Interviewer: The target is L-rhamnose 1-epimerase from Pseudoruegeria sp. SK021.

Target sequence: MMRYGMIIGLHADKIDEYKALHAKVWPDVLAAISRNGVRNFTIFLREPENLLFGVFDYDGDDYAEAARRIDADPVTQQWYKVTEPCQKPLPSRSDGEWWSFMENVFHLD

Starting minibinder: MVKIIVAGNRVYIIFKLKVDEEELEKYSEKMKELLKILKEKFPDIDVQYVELNDGLFVFVFDKDGEDFTEEEIKELQEFAEKILQ

Predicted starting complex, target first:
């Protein structure tokens, strides 16, 4: 099982909206994430820097393919229409990134 | 402050109150009573409720696969606005 860490900004005037959406994530979105091998998915928010940190485990052989299957689900696309306007990609993001993935530098079981 | 997020078959009504902790408890009780009223008013709609930090109160309406009509959204918006009056 591989662990991933990712980071993105959050617009200050969208913090309440973002928190509300994630307090009750749509069941279809949760199902799409879970059936494609994503486990232990947690998002942390750091104020006042307004940074979101996502951490999850992936239980599979090809996360790039799993991510494509998640994104291809129509319910996930509808979910992004309400969540992405809240998020603020980092200026340093790689081309094609929305969330910026981070290097794993330490792990202890 | 009241904000509404509409996403097909789901609507979020978000109340954000900037009041002290004693007033938050009064609003918490008011919101729980509001939940009972909403469940009675919309018996065919799943209504969920959560309280978050910093005076954030959230209602989620789910029509189980059916989109909300413009009229239903207008009714919900008007109702939400009256609650804070």
């Amino acid at each position: 099982m591989m662990r991933y860490g990712m980071i993105i900004g959050l617009h200050a005037d969208k913090i309440d909206e973002y928190k509300a959406l994630h307090a009750k994530v749509w069941p279809d979105v949760l199902a799409a994430i879970s059936r494609n091998g994503v486990r232990n998915f947690t998002i942390f928010l750091r104020e006042p820097e307004n940074l979101l940190f996502g951490v999850f485990d992936y239980d599979g052989d090809d996360y790039a393919e799993a991510a494509r299957r998640i994104d291809a689900d129509p319910v996930t696309q509808q979910w992004y229409k309400v969540t992405e306007p809240c998020q603020k990609p980092l200026p340093s993001r790689s081309d094609g990134e929305w969330w910026s993935f981070m290097e794993n530098v330490f792990h202890l079981d | 402050m009241v904000k509404i997020i509409v996403a097909g078959n789901r609507v979020y009504i978000i109340f954000k109150l900037k009041v002290d902790e004693e007033e938050l408890e009064k609003y918490s009780e008011k919101m729980k009573e509001l939940l009972k009223i909403l469940k009675e008013k919309f018996p065919d709609i799943d209504v969920q409720y959560v309280e978050l930090n910093d005076g954030l109160f959230v209602f989620v309406f789910d029509k189980d696969g059916e989109d909300f009509t413009e009229e239903e959204i207008k009714e919900l918006q008007e109702f939400a606005e009256k609650i804070l009056q």

Designer: None of these binders has been made or tested, so every structure and outcome is a prediction.

Interviewer: The first candidate carries Arg10Tyr + Gln48Glu in the binder. Arg10 rests against the target's Trp26, and Gln48 against its Lys24. What happens?

Designer: The pair is predicted to be helpful and becomes the reference, the design to beat. Tyr10 stays against Trp26, while Glu48 adds a salt bridge to Lys24. An aromatic neighbor for tryptophan and an acid beside lysine are both plausible gains, but this candidate cannot separate them.

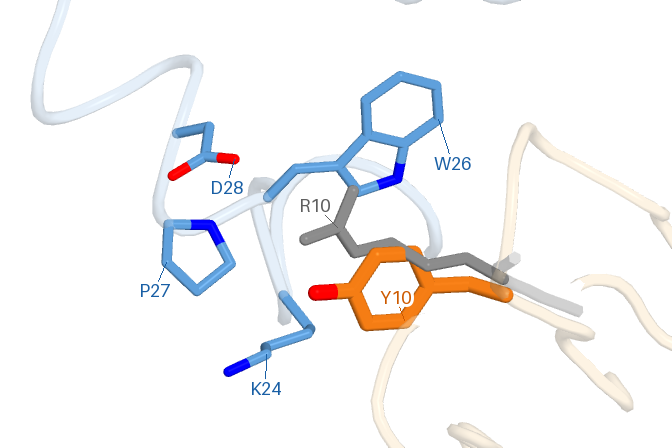
Arg10Tyr near target Lys24, Trp26, Pro27 and Asp28, with the old side chain gray, the new one orange and target residues blue. Throughout, dashed lines are the polar contacts of just the one model drawn; a bond that most other predictions lack is treated as absent in the text.

Interviewer: What about Leu84Val + Gln85Asn, at the binder's C-terminus? Neither old residue has a lasting contact with the target.

Designer: That is predicted to be harmless, with no gain, so the reference stands. The new residues also stay clear of the target.

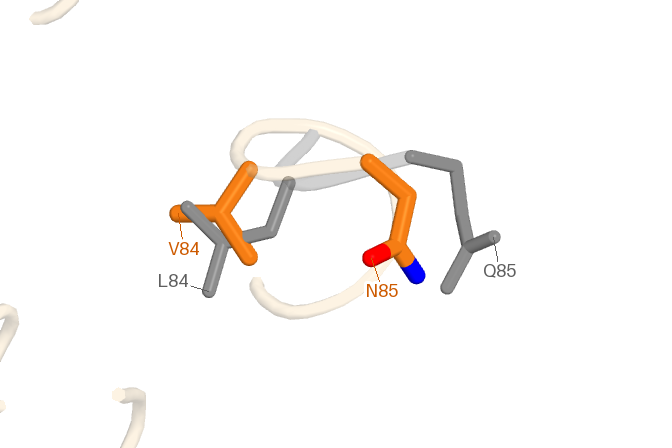
Leu84Val + Gln85Asn, with no target residue close enough to show.

Interviewer: Val60, on the binder's fourth strand, touches target Lys24. How does Val60Lys fare?

Designer: It is predicted to be harmless and is not kept. Lys60 lies along Lys24 and hydrogen bonds to its backbone, while binder Val50 shifts from target Ala23 to Lys24. The new bond may be offset by bringing two positive charges together.

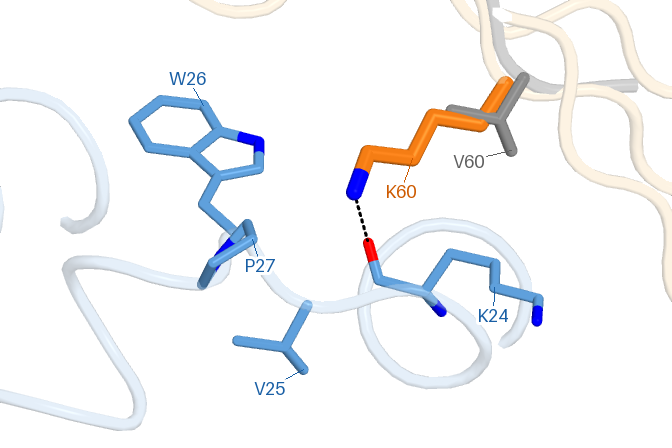
Val60Lys beside target Lys24, Val25, Trp26 and Pro27.

Interviewer: Take Tyr10Met + Glu48Gln. Tyr10 meets target Trp26, and Glu48 has the salt bridge to Lys24.

Designer: Together they are predicted to be harmful. Met10 touches Trp26 and Pro27 of the target, and Gln48 forms a hydrogen bond to Lys24 in place of the salt bridge. Losing the ring, the charge or both could be responsible.

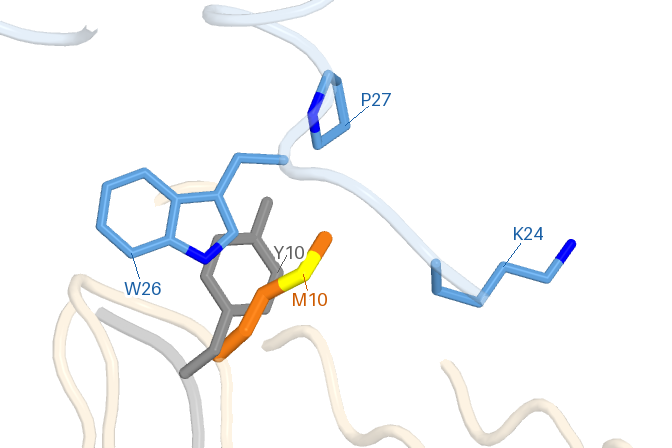
Tyr10Met with target Lys24, Trp26 and Pro27.

Interviewer: And Tyr10Ile + Glu48Ala, replacing those same partners of target Trp26 and Lys24?

Designer: This too is predicted to be harmful. Ile10 and Ala48 still reach their partners, but alanine cannot form a salt bridge. Binder Ile5 gains contacts with target Leu21 and Val82, apparently without making up for the loss.

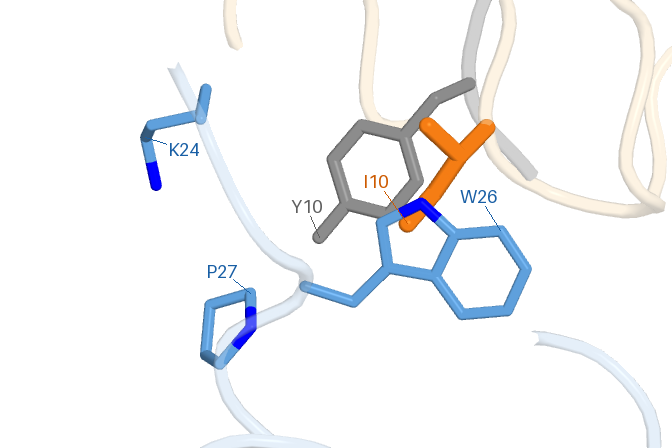
Tyr10Ile with target Lys24, Trp26 and Pro27.

Interviewer: Binder Asp54 sits in a loop near a like charge, target Glu47, and Leu56 leans on target Asp16 and Lys19. What does Asp54Glu + Leu56Phe do?

Designer: The combination is predicted to be harmless, leaving the reference unchanged. Glu54 has no persistent target contact, and Phe56 meets the same residues as leucine did. There seems to be room for a ring, but little reward beside these charged residues.

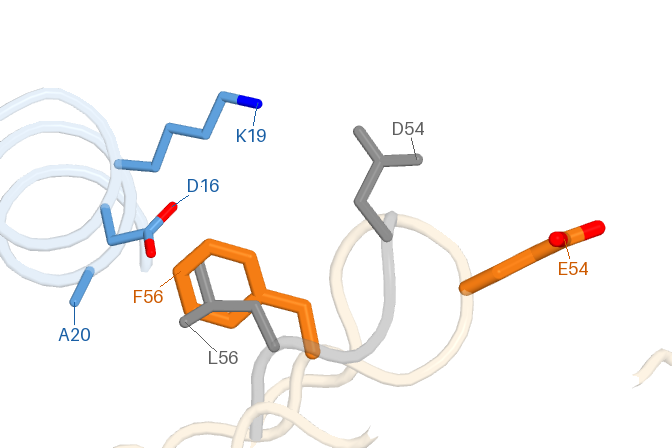
Asp54Glu + Leu56Phe near target Asp16, Lys19 and Ala20.

Interviewer: How about Tyr10Asn + Val60Ala, where the old side chains touch target Trp26 and Lys24 respectively?

Designer: They are predicted to be harmless, though not adopted. Both smaller residues keep their partners, while the salt bridge from binder Glu48 to Lys24 disappears. The contacts don't explain this tolerance, but it suggests that neither the ring nor that bridge is indispensable.

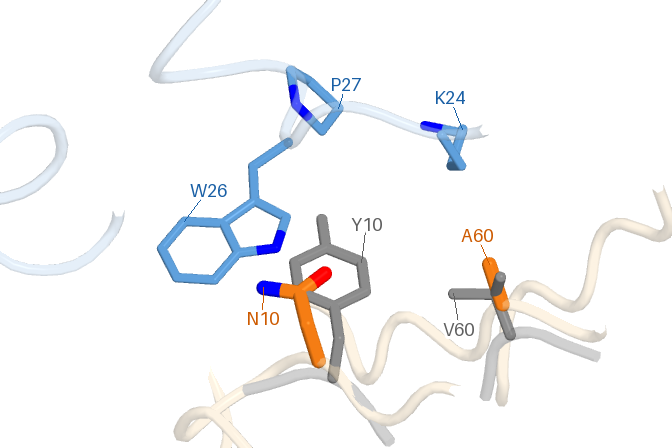
Tyr10Asn + Val60Ala near target Lys24, Trp26 and Pro27.

Interviewer: On the binder's third strand, Val50 touches target Ala23, and Leu52 spans Lys19 and Ala23. What comes of Val50Asp + Leu52Ile?

Designer: That candidate is predicted to be harmful. Ile52 keeps both contacts, but Asp50 only grazes Ala23. A carboxylate is a poor match for alanine's methyl group, so I suspect the aspartate, although it is not isolated here.

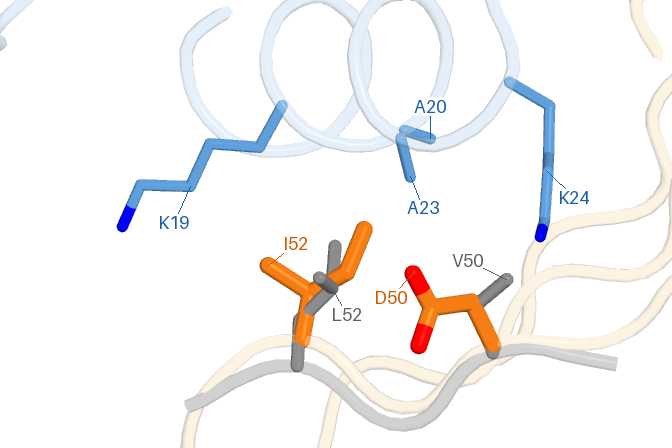
Val50Asp + Leu52Ile near target Lys19, Ala20, Ala23 and Lys24.

Interviewer: Consider Tyr10Gln + Val58Ala. Tyr10 is against target Trp26, and Val58, on the fourth strand, covers target Ala20.

Designer: The pair is predicted to be very harmful. No reliable bound arrangement emerges, so there are no new contacts to describe. Since another amide, asparagine, is tolerated at position 10 in one pairing, shrinking Val58 may matter more, perhaps by leaving a gap over Ala20 or weakening the binder's sheet.

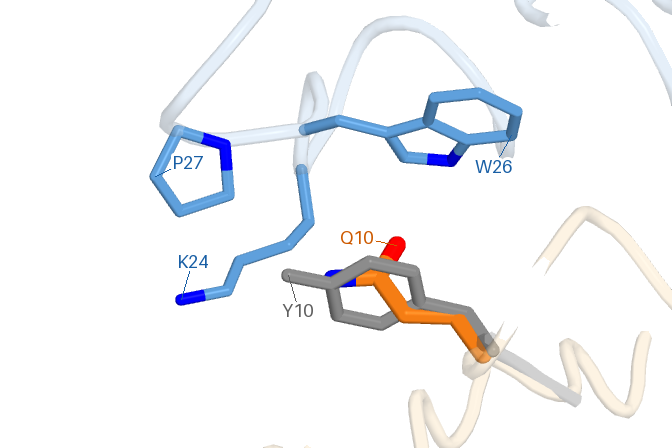
Tyr10Gln with target Lys24, Trp26 and Pro27.

Interviewer: What if Leu52Arg replaces the binder leucine lying across target Lys19 and Ala23?

Designer: It is predicted to be harmless, and the reference stays. Arg52 loses Ala23 and puts its positive charge near Lys19, but binder Asp54 gains a salt bridge to that lysine, and Leu56 reaches target Ala20. These effects may cancel.

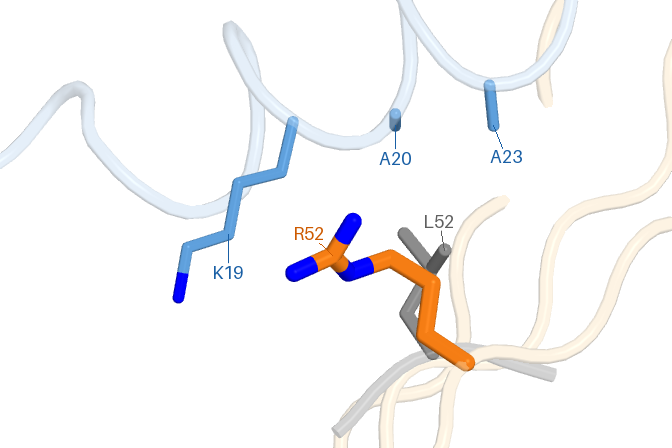
Leu52Arg beside target Lys19, Ala20 and Ala23.

Interviewer: And Tyr10Met alone, changing the ring next to target Trp26?

Designer: By itself, it is predicted to be harmful. Met10 touches target Lys24, Trp26 and Pro27, so reaching more residues does not guarantee a better design. A flexible methionine may fit Trp26 less well than tyrosine, and this swap could account for the earlier setback with Glu48Gln.

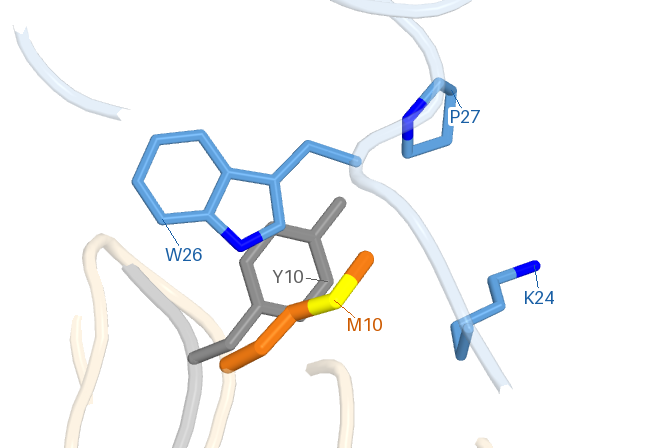
Tyr10Met with target Lys24, Trp26 and Pro27.

Interviewer: Binder Lys16, on the second strand, forms a salt bridge with target Asp16, and Val50 touches target Ala23. What about Lys16Arg + Val50Ile?

Designer: These swaps are predicted to be helpful, and both enter the new reference. Arg16 keeps the bridge, despite nearing the positive target Lys19, and Ile50 stays on Ala23. Binder Ile5 also regains contact with target Leu21. Arginine may engage the carboxylate better, or isoleucine may cover the alanine more fully; the credit cannot be divided.

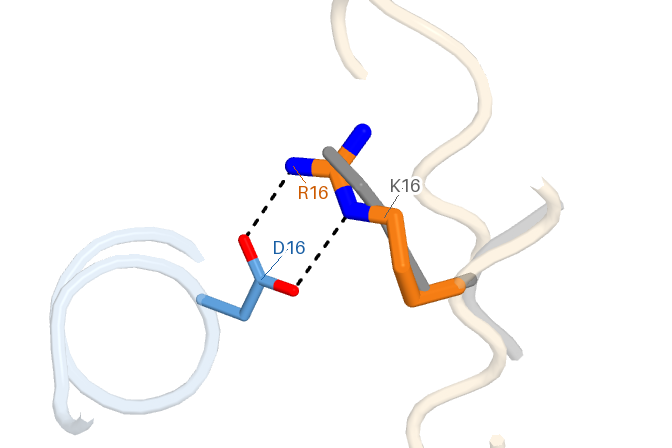
Lys16Arg beside target Asp16.

Interviewer: Then Ala7Ile + Arg16Tyr? Ala7, on the binder's first strand, nestles against target Trp26 and Val82, while Arg16 pairs with Asp16.

Designer: This is predicted to be severely harmful, and the model finds no convincing way to place the binder. Isoleucine may be too bulky for alanine's space, and tyrosine cannot supply the salt bridge. Either could contribute.

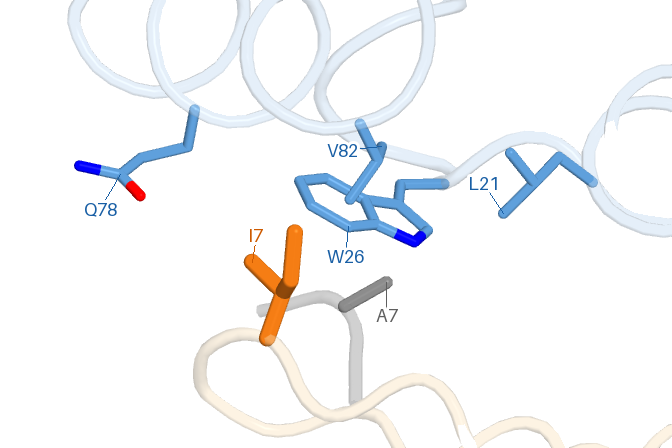
Ala7Ile near target Leu21, Trp26, Gln78 and Val82.

Interviewer: What of Glu48Leu + Ile50His? Glu48 bridges to target Lys24, and Ile50 covers target Ala23.

Designer: The change is predicted to be harmful. Leu48 touches Lys24 with no charge to offer, while His50 contacts Ala23 and hydrogen bonds to its backbone. As with aspartate, a polar residue at 50 may suit this spot poorly, though the lost bridge could also count.

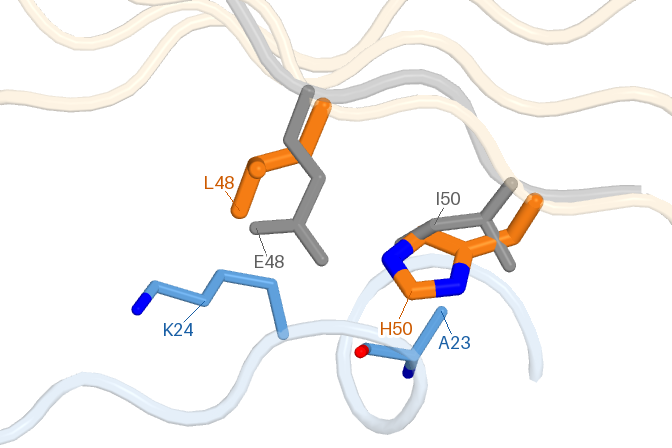
Glu48Leu + Ile50His beside target Ala23 and Lys24.

Interviewer: Binder Ile5, on the first strand, reaches target Glu17 and Leu21, and Tyr10 meets Trp26. How does Ile5Val + Tyr10Ile turn out?

Designer: It is predicted to be harmful. The shorter Val5 keeps Glu17 but loses Leu21, and Ile10 remains against Trp26. Both candidates containing Ile10 do worse, which casts suspicion on it, but each has a second swap.

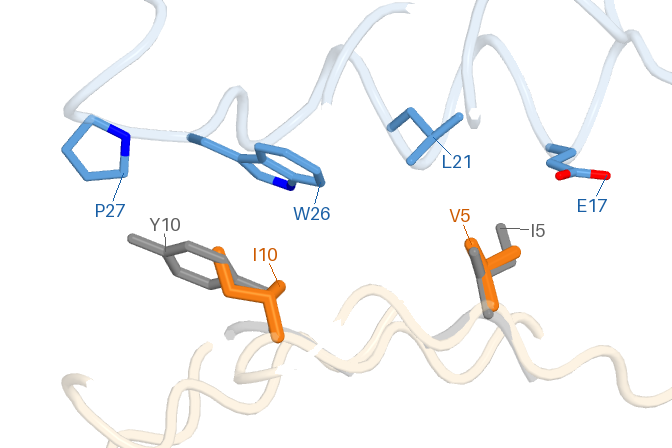
Ile5Val + Tyr10Ile near target Glu17, Leu21, Trp26 and Pro27.

Interviewer: What about Asp62Glu, on the binder's fourth strand? Asp62 has no regular contact with the target.

Designer: That swap is predicted to be helpful and joins the reference. Glu62 makes no lasting target contact either, although binder Ile5 now reaches target Val82. Glutamate generally suits a strand better than aspartate, so the effect may be indirect; the contacts offer no clear explanation.

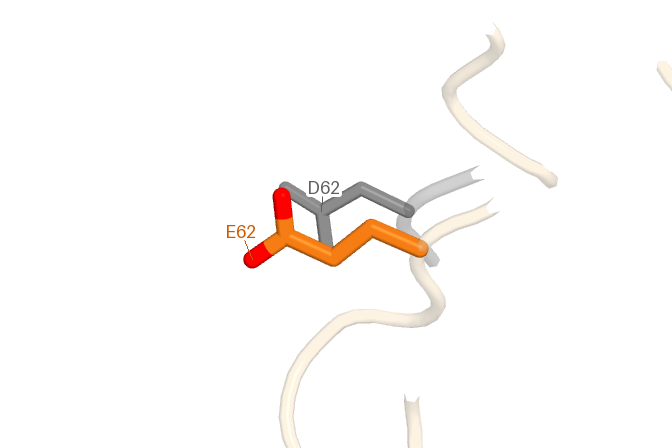
Asp62Glu, with no target residue close enough to show.

Interviewer: Which design is best overall?

Designer: The one carrying Arg10Tyr + Lys16Arg + Gln48Glu + Val50Ile + Asp62Glu. It is predicted to be far better than the start, with a confidently modelled interface.

Final sequence: MVKIIVAGNYVYIIFRLKVDEEELEKYSEKMKELLKILKEKFPDIDVEYIELNDGLFVFVFEKDGEDFTEEEIKELQEFAEKILQ

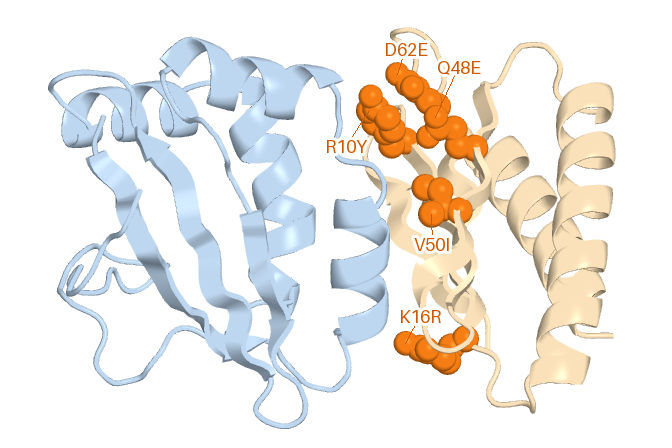
The final complex, with the target pale blue, the binder pale orange and side chains that differ from the start as orange spheres.

Interviewer: So what does this target want from a binder?

Designer: The predictions favor a sheet laid over the target's helix around Ala20 and the following loop containing Trp26. Nonpolar binder residues cover the helix: Ile5 on Leu21, Ile14 and Val58 on Ala20, and Ile50 and Leu52 on Ala23. Around target Trp26, they favor a small Ala7 and tyrosine at 10. Binder Tyr12, never varied, hydrogen bonds to Trp26 and the backbone of Lys24.

Positive binder residues meet the target's acids, Lys3 with Glu17 and Arg16 with Asp16. Glutamate is retained at 48, although its bridge to target Lys24 is not a steady feature of the final model, and is preferred at 62, away from direct contact. Binder positions 52, 54, 56, 60, 84 and 85 tolerate the swaps described in at least one candidate.

The clearest thing to avoid is methionine at 10. On evidence from paired swaps only, the predictions also discourage isoleucine there, polar residues at 50, shrinking Ile5 or Val58, and enlarging Ala7 while removing the positive charge at 16.